The target is the bacterial copper-sensing transcriptional repressor CsoR.

Target sequence: MKADKKSISRKLNIARGQLAGINDMISKDRYCIDISAQIMATIAILKKVNQEILESHINSCVRQALENREDAEEKITEAISALEKMGRL

Starting minibinder: HSPPFRPGLKFVLAAMIRILARALSEEMAERLSIDDLEKMPLDELQRKFEELRSEVIRRGAAKSERVRLVLAMSPEQIEELGQIFADVANQ

All structures and binding outcomes here are computational predictions, and none has been measured.

Round 1 puts lysine in place of the binder's Arg18 and tyrosine in place of its Glu38. The old residues form salt bridges with target Glu73 and Arg69, respectively. Predicted binding is about the same, so the starting design remains the reference, the design on which each new replacement is made and judged. Lys18 touches Glu73 without a salt bridge, and Tyr38 finds no steady partner. Binder Ile34 and Asp35 now rest against target Arg69, and Ile34 also against target Ala72, which may offset the lost charge pairs.

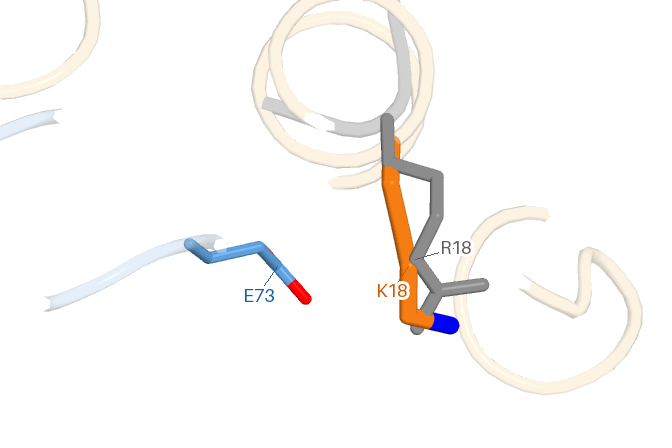
Lysine in place of Arg18 beside target Glu73, with the old side chain in gray, the new one in orange and the target in blue. Throughout, dashed lines are the polar contacts of just the one model drawn; the description keeps to bonds found in a majority of the models.

Round 2 tries tryptophan in place of Phe11, which sits in the binder's first helix against target Ala65, Arg69 and Ala72. The replacement is expected to hurt and is dropped. Trp11 keeps both alanines but trades Arg69 for target Ile76, while target Leu66 loses binder Phe85 and picks up binder Pro7. The larger ring probably fits this site less well and disturbs its neighbors.

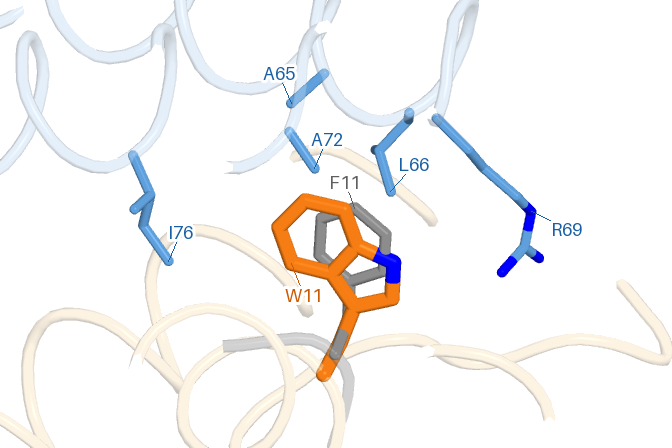
Tryptophan in place of Phe11, with target Ala65, Leu66, Arg69, Ala72 and Ile76.

In round 3, the binder's fourth helix receives glutamate in place of Arg47, which has no steady contact with the target. The calculation shows no clear preference, and arginine stays. Glu47 is equally uninvolved, which may be why the charge reversal is tolerated. A salt bridge appears elsewhere, between binder Arg66 and target Glu73, without evident benefit.

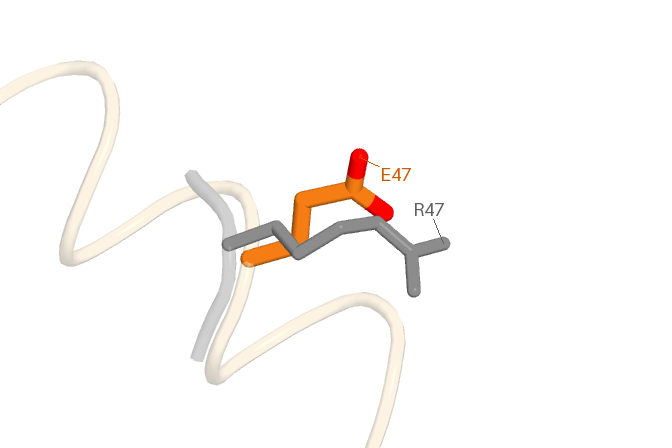
Glutamate in place of Arg47, with no target residue near enough to draw.

Round 4 tests alanine in place of Gly8, a residue of the binder's first helix that makes no lasting contact with the target. This design is predicted to bind better and becomes the reference. Ala8 has no steady partner either, so contacts do not explain the gain. Alanine favors a helix more than flexible glycine does, and it may steady the segment that carries Phe11.

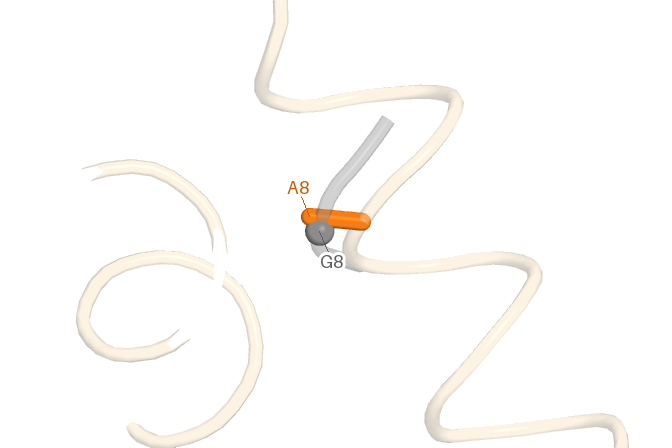
Alanine in place of Gly8, with no target residue within drawing range.

Round 5 introduces arginine in place of Glu65, in the binder's fifth helix, where the old side chain lies near the like charge of target Glu84. Computed binding hardly moves, and the replacement is not kept. Arg65 hydrogen-bonds to target Ser81 but also approaches the positive target Lys85, so it may simply exchange one repulsion for another.

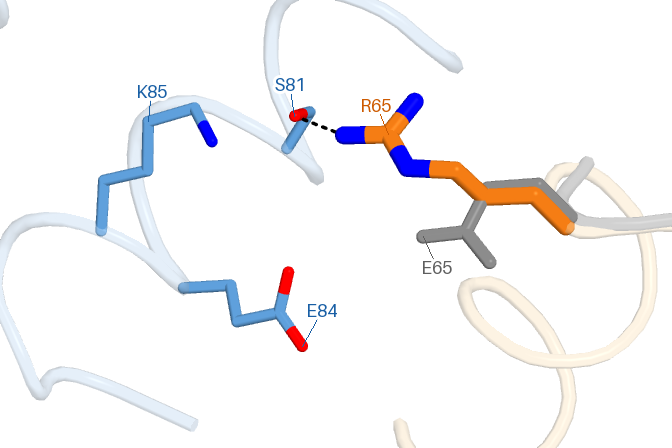
Arginine in place of Glu65, with target Ser81, Glu84 and Lys85.

Round 6 combines glutamate in place of Pro4 with glutamate in place of Gln46, in the binder's first and fourth helices. Neither old residue steadily touches the target. The pair is computed to be neutral, and the reference stands. Neither glutamate finds a partner, suggesting that the added charge is too remote to matter.

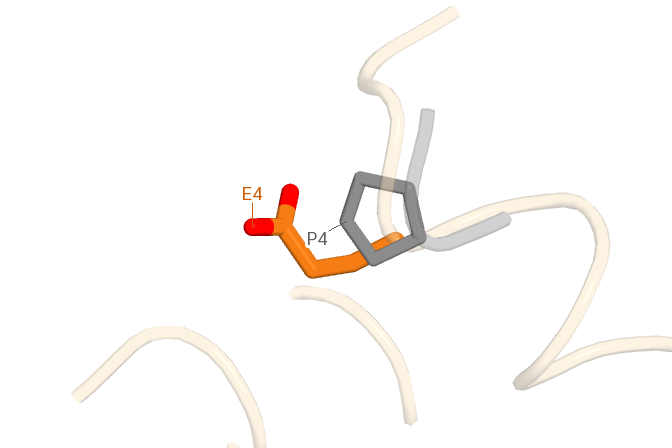
Glutamate in place of Pro4, with no target residue close enough to show.

Round 7 places methionine in the binder in place of Arg18, which lies against target Glu73 and forms a salt bridge with it. The replacement is expected neither to help nor to hurt, so Arg18 remains. Met18 preserves the contact without the charge. That salt bridge seems dispensable, perhaps because binder Arg22 also pairs with Glu73.

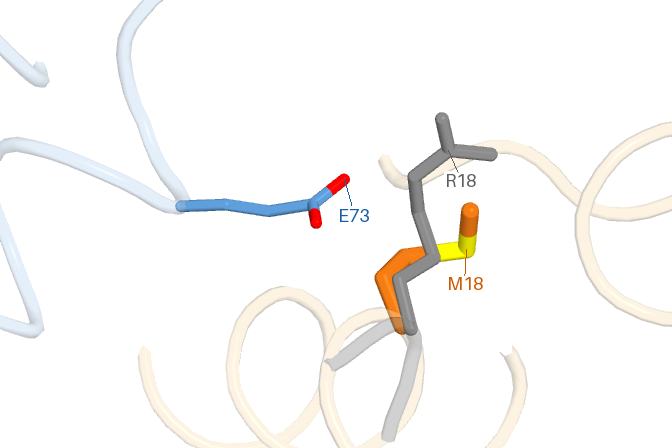
Methionine in place of Arg18, next to target Glu73.

Round 8 moves to the binder's sixth helix, with phenylalanine in place of Ile84, a neighbor of target Ile58. The design is predicted to bind about as well as the reference and is set aside. Phe84 keeps Ile58 and reaches target Glu55, while binder Glu80 and Leu81 settle against target Arg88 and Leu83, respectively. The site appears to have room for a ring, but isoleucine may already supply the useful hydrophobic contact.

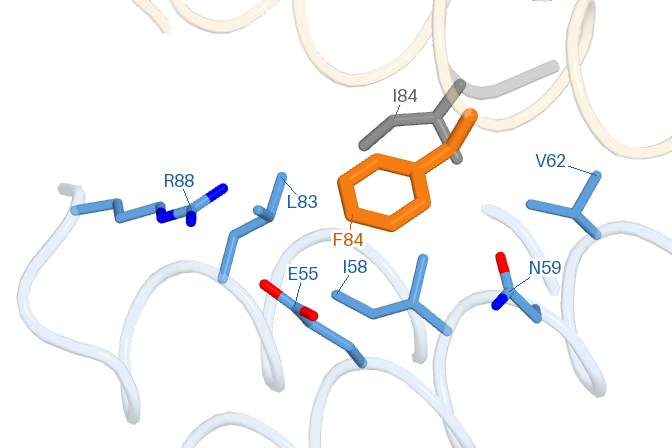
Phenylalanine in place of Ile84, among target Glu55, Ile58, Asn59, Val62, Leu83 and Arg88.

Round 9 makes two replacements in the binder: lysine in place of Ala72 in the fifth helix, and alanine in place of Gln77 in the sixth. Ala72 has no steady partner, whereas Gln77 touches target Leu89 and hydrogen-bonds to the backbone of target Arg88. The calculation favors the pair, and both join Ala8 in the reference. Lys72 forms a salt bridge with target Glu84 and lies against Leu89, which Ala77 still touches despite losing the hydrogen bond. Binder Leu69 gains contact with Glu84, and binder Leu81 loses target Ile80. Lysine's long hydrocarbon stem and charged tip plausibly suit a leucine beside a glutamate, although the round does not separate the two replacements.

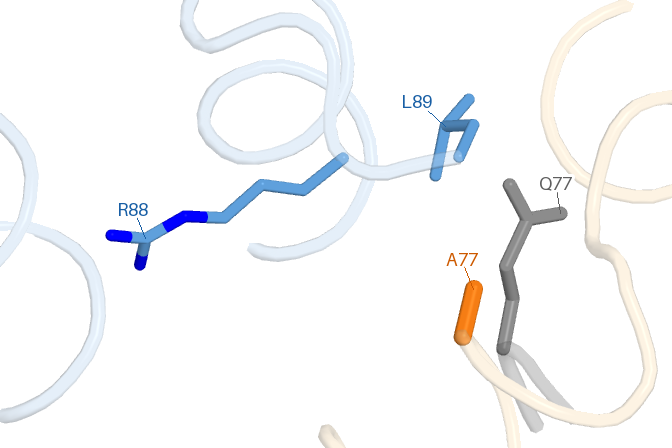
Alanine in place of Gln77, with target Arg88 and Leu89.

Round 10 tries leucine in place of Ile34, in the binder's third helix, where the isoleucine only grazes target Arg69 and Ala72. Predicted binding stays level, and Ile34 is retained. Leu34 grazes the same residues, as might be expected of a similar side chain at the edge of the interface. Elsewhere, binder Ser74 gains a hydrogen bond to the backbone of target Leu89, and binder Arg18 sits less snugly against target Glu73.

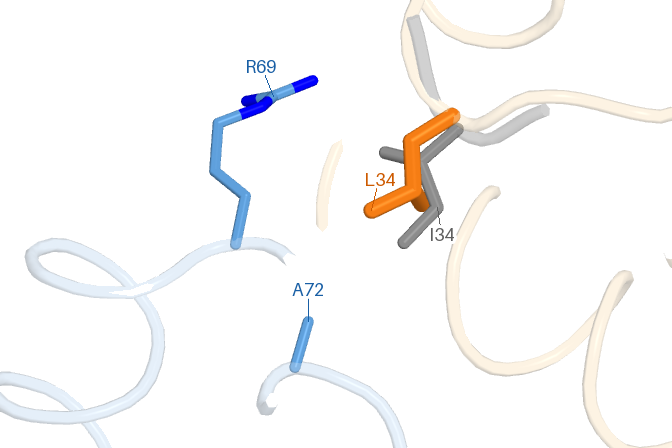
Leucine in place of Ile34, near target Arg69 and Ala72.

Round 11 gives the binder aspartate in place of Phe11 and tryptophan in place of Glu80. In the reference, Phe11 contacts target Ala65, Leu66, Arg69 and Ala72, and Glu80 forms a salt bridge with target Arg88. The combination is computed to be unfavorable and is discarded. Asp11 only brushes target Leu66 and Ile76. Trp80 gives up the salt bridge and spreads over target Ile58, Leu83 and Arg88, while binder Met73 gains target Leu83 and Leu89. Exchanging a ring for a small charged group on a mostly nonpolar patch is a likely cost, but the replacement at position 80 could also contribute.

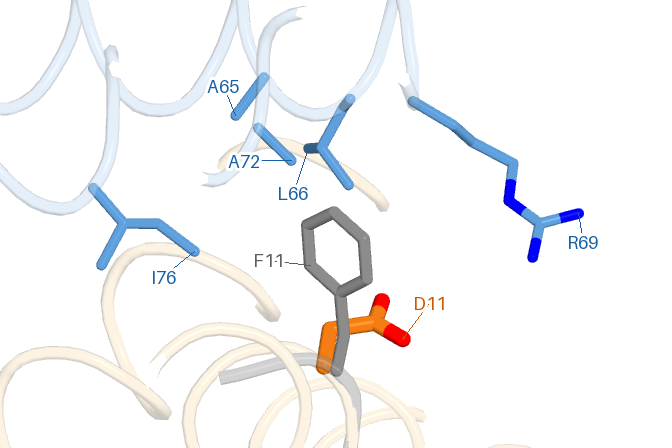
Aspartate in place of Phe11, with target Ala65, Leu66, Arg69, Ala72 and Ile76.

Round 12 pairs tyrosine in place of Phe11 with proline in place of Ala77. Binder Phe11 covers the patch just described, and binder Ala77 touches target Leu89. The calculation rates the design about equal to the reference, and neither replacement is carried forward. Tyr11 keeps the ring's contacts and adds a hydrogen bond to the backbone of target Ala65, while Pro77 still meets Leu89. Preserving the shape of the ring may matter more here than adding a hydroxyl.

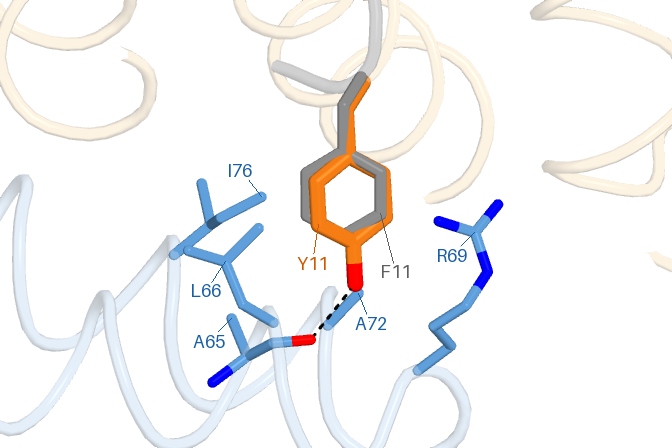
Tyrosine in place of Phe11, with target Ala65, Leu66, Arg69, Ala72 and Ile76.

Round 13 tests arginine in place of Lys72, the binder residue that pairs with target Glu84 and touches target Leu89. No real change in binding is predicted, so lysine stays. Arg72 keeps both interactions and lies more closely along Glu84. Either long, positive side chain seems able to do the job.

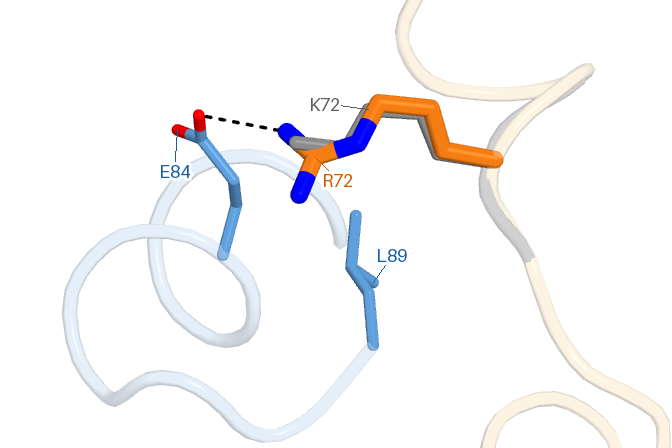
Arginine in place of Lys72, with target Glu84 and Leu89.

In round 14, the binder takes alanine in place of Ile34 and tyrosine in place of Phe85. Ile34 lightly touches target Arg69 and Ala72, while Phe85, in the sixth helix, nestles among target Val62, Ala65, Leu66 and Ile76. The design is predicted to bind worse, and the reference holds. Tyr85 keeps the same neighbors, and Ala34 has no steady contact. Binder Asp35 loses its salt bridge to Arg69 and binder Phe11 loses Leu66, although binder Met16 and Met73 gain contacts. A hydroxyl may be costly in such nonpolar surroundings, or the smaller residue at position 34 may leave Asp35 less well placed; the round cannot distinguish the two.

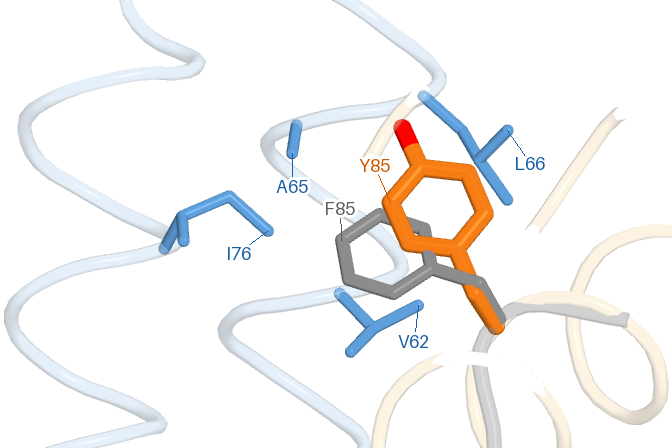
Tyrosine in place of Phe85, among target Val62, Ala65, Leu66 and Ile76.

Round 15 puts glutamate in place of Arg68 and leucine in place of Lys72, both in the binder's fifth helix. Each old residue forms a salt bridge with target Glu84 in the reference, and Lys72 also touches target Leu89. Computed binding is essentially unchanged, and the pair is not adopted. Both bridges disappear, and Glu68 has no steady partner, but Leu72 holds on to Leu89. Binder Glu65 no longer lies near Glu84, and binder Met16 meets target Ile80. Less repulsion and more nonpolar contact may compensate, or these bridges may contribute little in the first place.

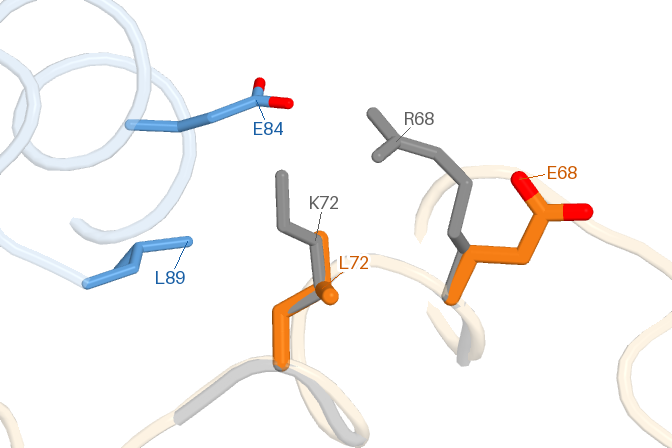
Leucine in place of Lys72 and glutamate in place of Arg68, with target Glu84 and Leu89.

Round 16 uses leucine in place of both Glu38 and Phe85 of the binder. Glu38 pairs with target Arg69, and Phe85 contacts target Val62, Ala65, Leu66 and Ile76. The result is neither favored nor disfavored by the calculation, leaving the reference as it is. Leu38 only skims Arg69, and Leu85 retains Val62 and Leu66. Binder Phe11 loses Leu66, while binder Met16 gains target Ile80 and binder Met73 and Ser74 engage target Leu89. A smaller nonpolar residue appears tolerable at position 85, at least in this combination.

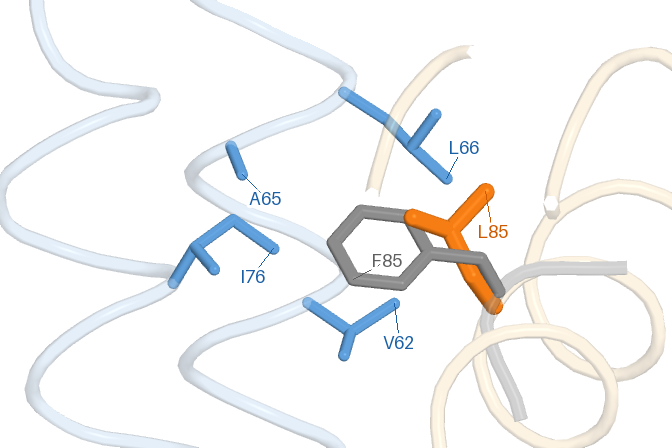
Leucine in place of Phe85, among target Val62, Ala65, Leu66 and Ile76.

Round 17 tries histidine in place of Arg18, a binder partner in the salt bridges to target Glu73. Binding is expected to stay much the same, and arginine is kept. His18 touches Glu73 and hydrogen-bonds to it, and binder Arg66 adds a salt bridge there. Binder Phe11 and Ala15 lose target Ala65 and Ile76, respectively. As with lysine and methionine, touching Glu73 without a salt bridge seems sufficient at this position.

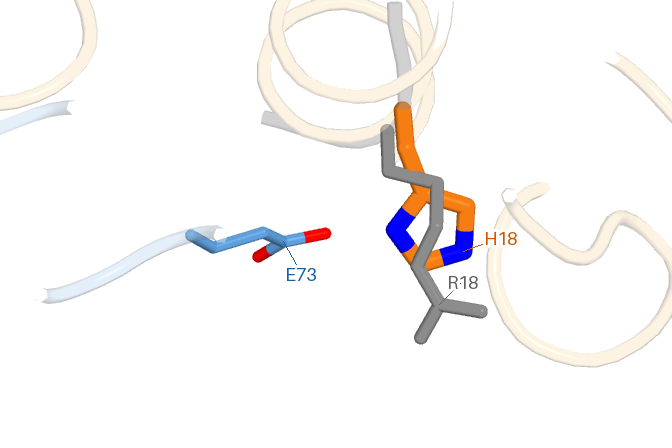
Histidine in place of Arg18, beside target Glu73.

Round 18 combines glutamine in place of Arg22 with valine in place of Leu69. Binder Arg22 forms a salt bridge with target Glu73, and binder Leu69 lies across target Ile80, Ser81 and Glu84. The predicted effect is negligible, and neither replacement is kept. Gln22 hydrogen-bonds to Glu73, Val69 retains only Ile80, and binder Lys72 loses target Leu89. A polar partner for Glu73 and nonpolar cover for Ile80 may preserve most of what these positions provide.

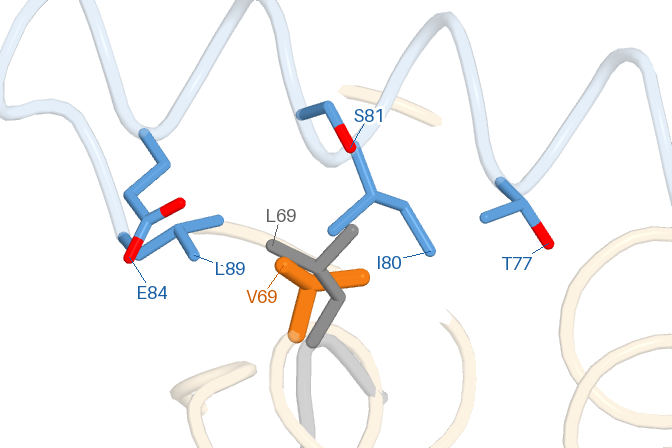
Valine in place of Leu69, with target Thr77, Ile80, Ser81, Glu84 and Leu89.

The best design overall is the reference from round 9, with alanine in place of Gly8, lysine in place of Ala72 and alanine in place of Gln77. It is predicted to bind far better than the starting design, and its interface is modelled with confidence.

Final minibinder: HSPPFRPALKFVLAAMIRILARALSEEMAERLSIDDLEKMPLDELQRKFEELRSEVIRRGAAKSERVRLVLKMSPEAIEELGQIFADVANQ

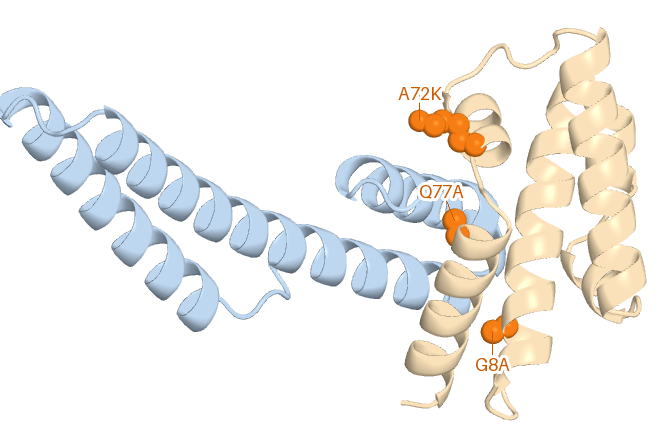
The whole final complex, with the target in pale blue, the binder in pale orange and the side chains that differ from the start as orange spheres.

Against CsoR, the predictions favor nonpolar side chains of suitable size over the helical surface formed by target Val62, Ala65, Leu66, Ala72 and Ile76. Binder positions 11 and 85 appear to carry this part of the interface. Phenylalanine suits both, with tyrosine tolerated at 11 and leucine at 85 in the combinations tried. Binder Leu69, Met73, Leu81, Ile84 and Val88 extend the nonpolar cover, reaching target Ile58, Ile80 and Leu83. The calculation also prefers alanine to glycine at binder position 8, and it favors Lys72 together with Ala77 beside target Leu89. Arginine or leucine at 72 also reaches Leu89, in designs with similar predicted binding.

The charged contacts look more forgiving. Binder positions 18 and 22 accept neutral side chains that still reach target Glu73, and the salt bridges to target Glu84 can be lost without a clear predicted penalty. The predictions argue against tryptophan at binder position 11. With less certainty, because each came with a second replacement, they also argue against aspartate at 11 and tyrosine at 85.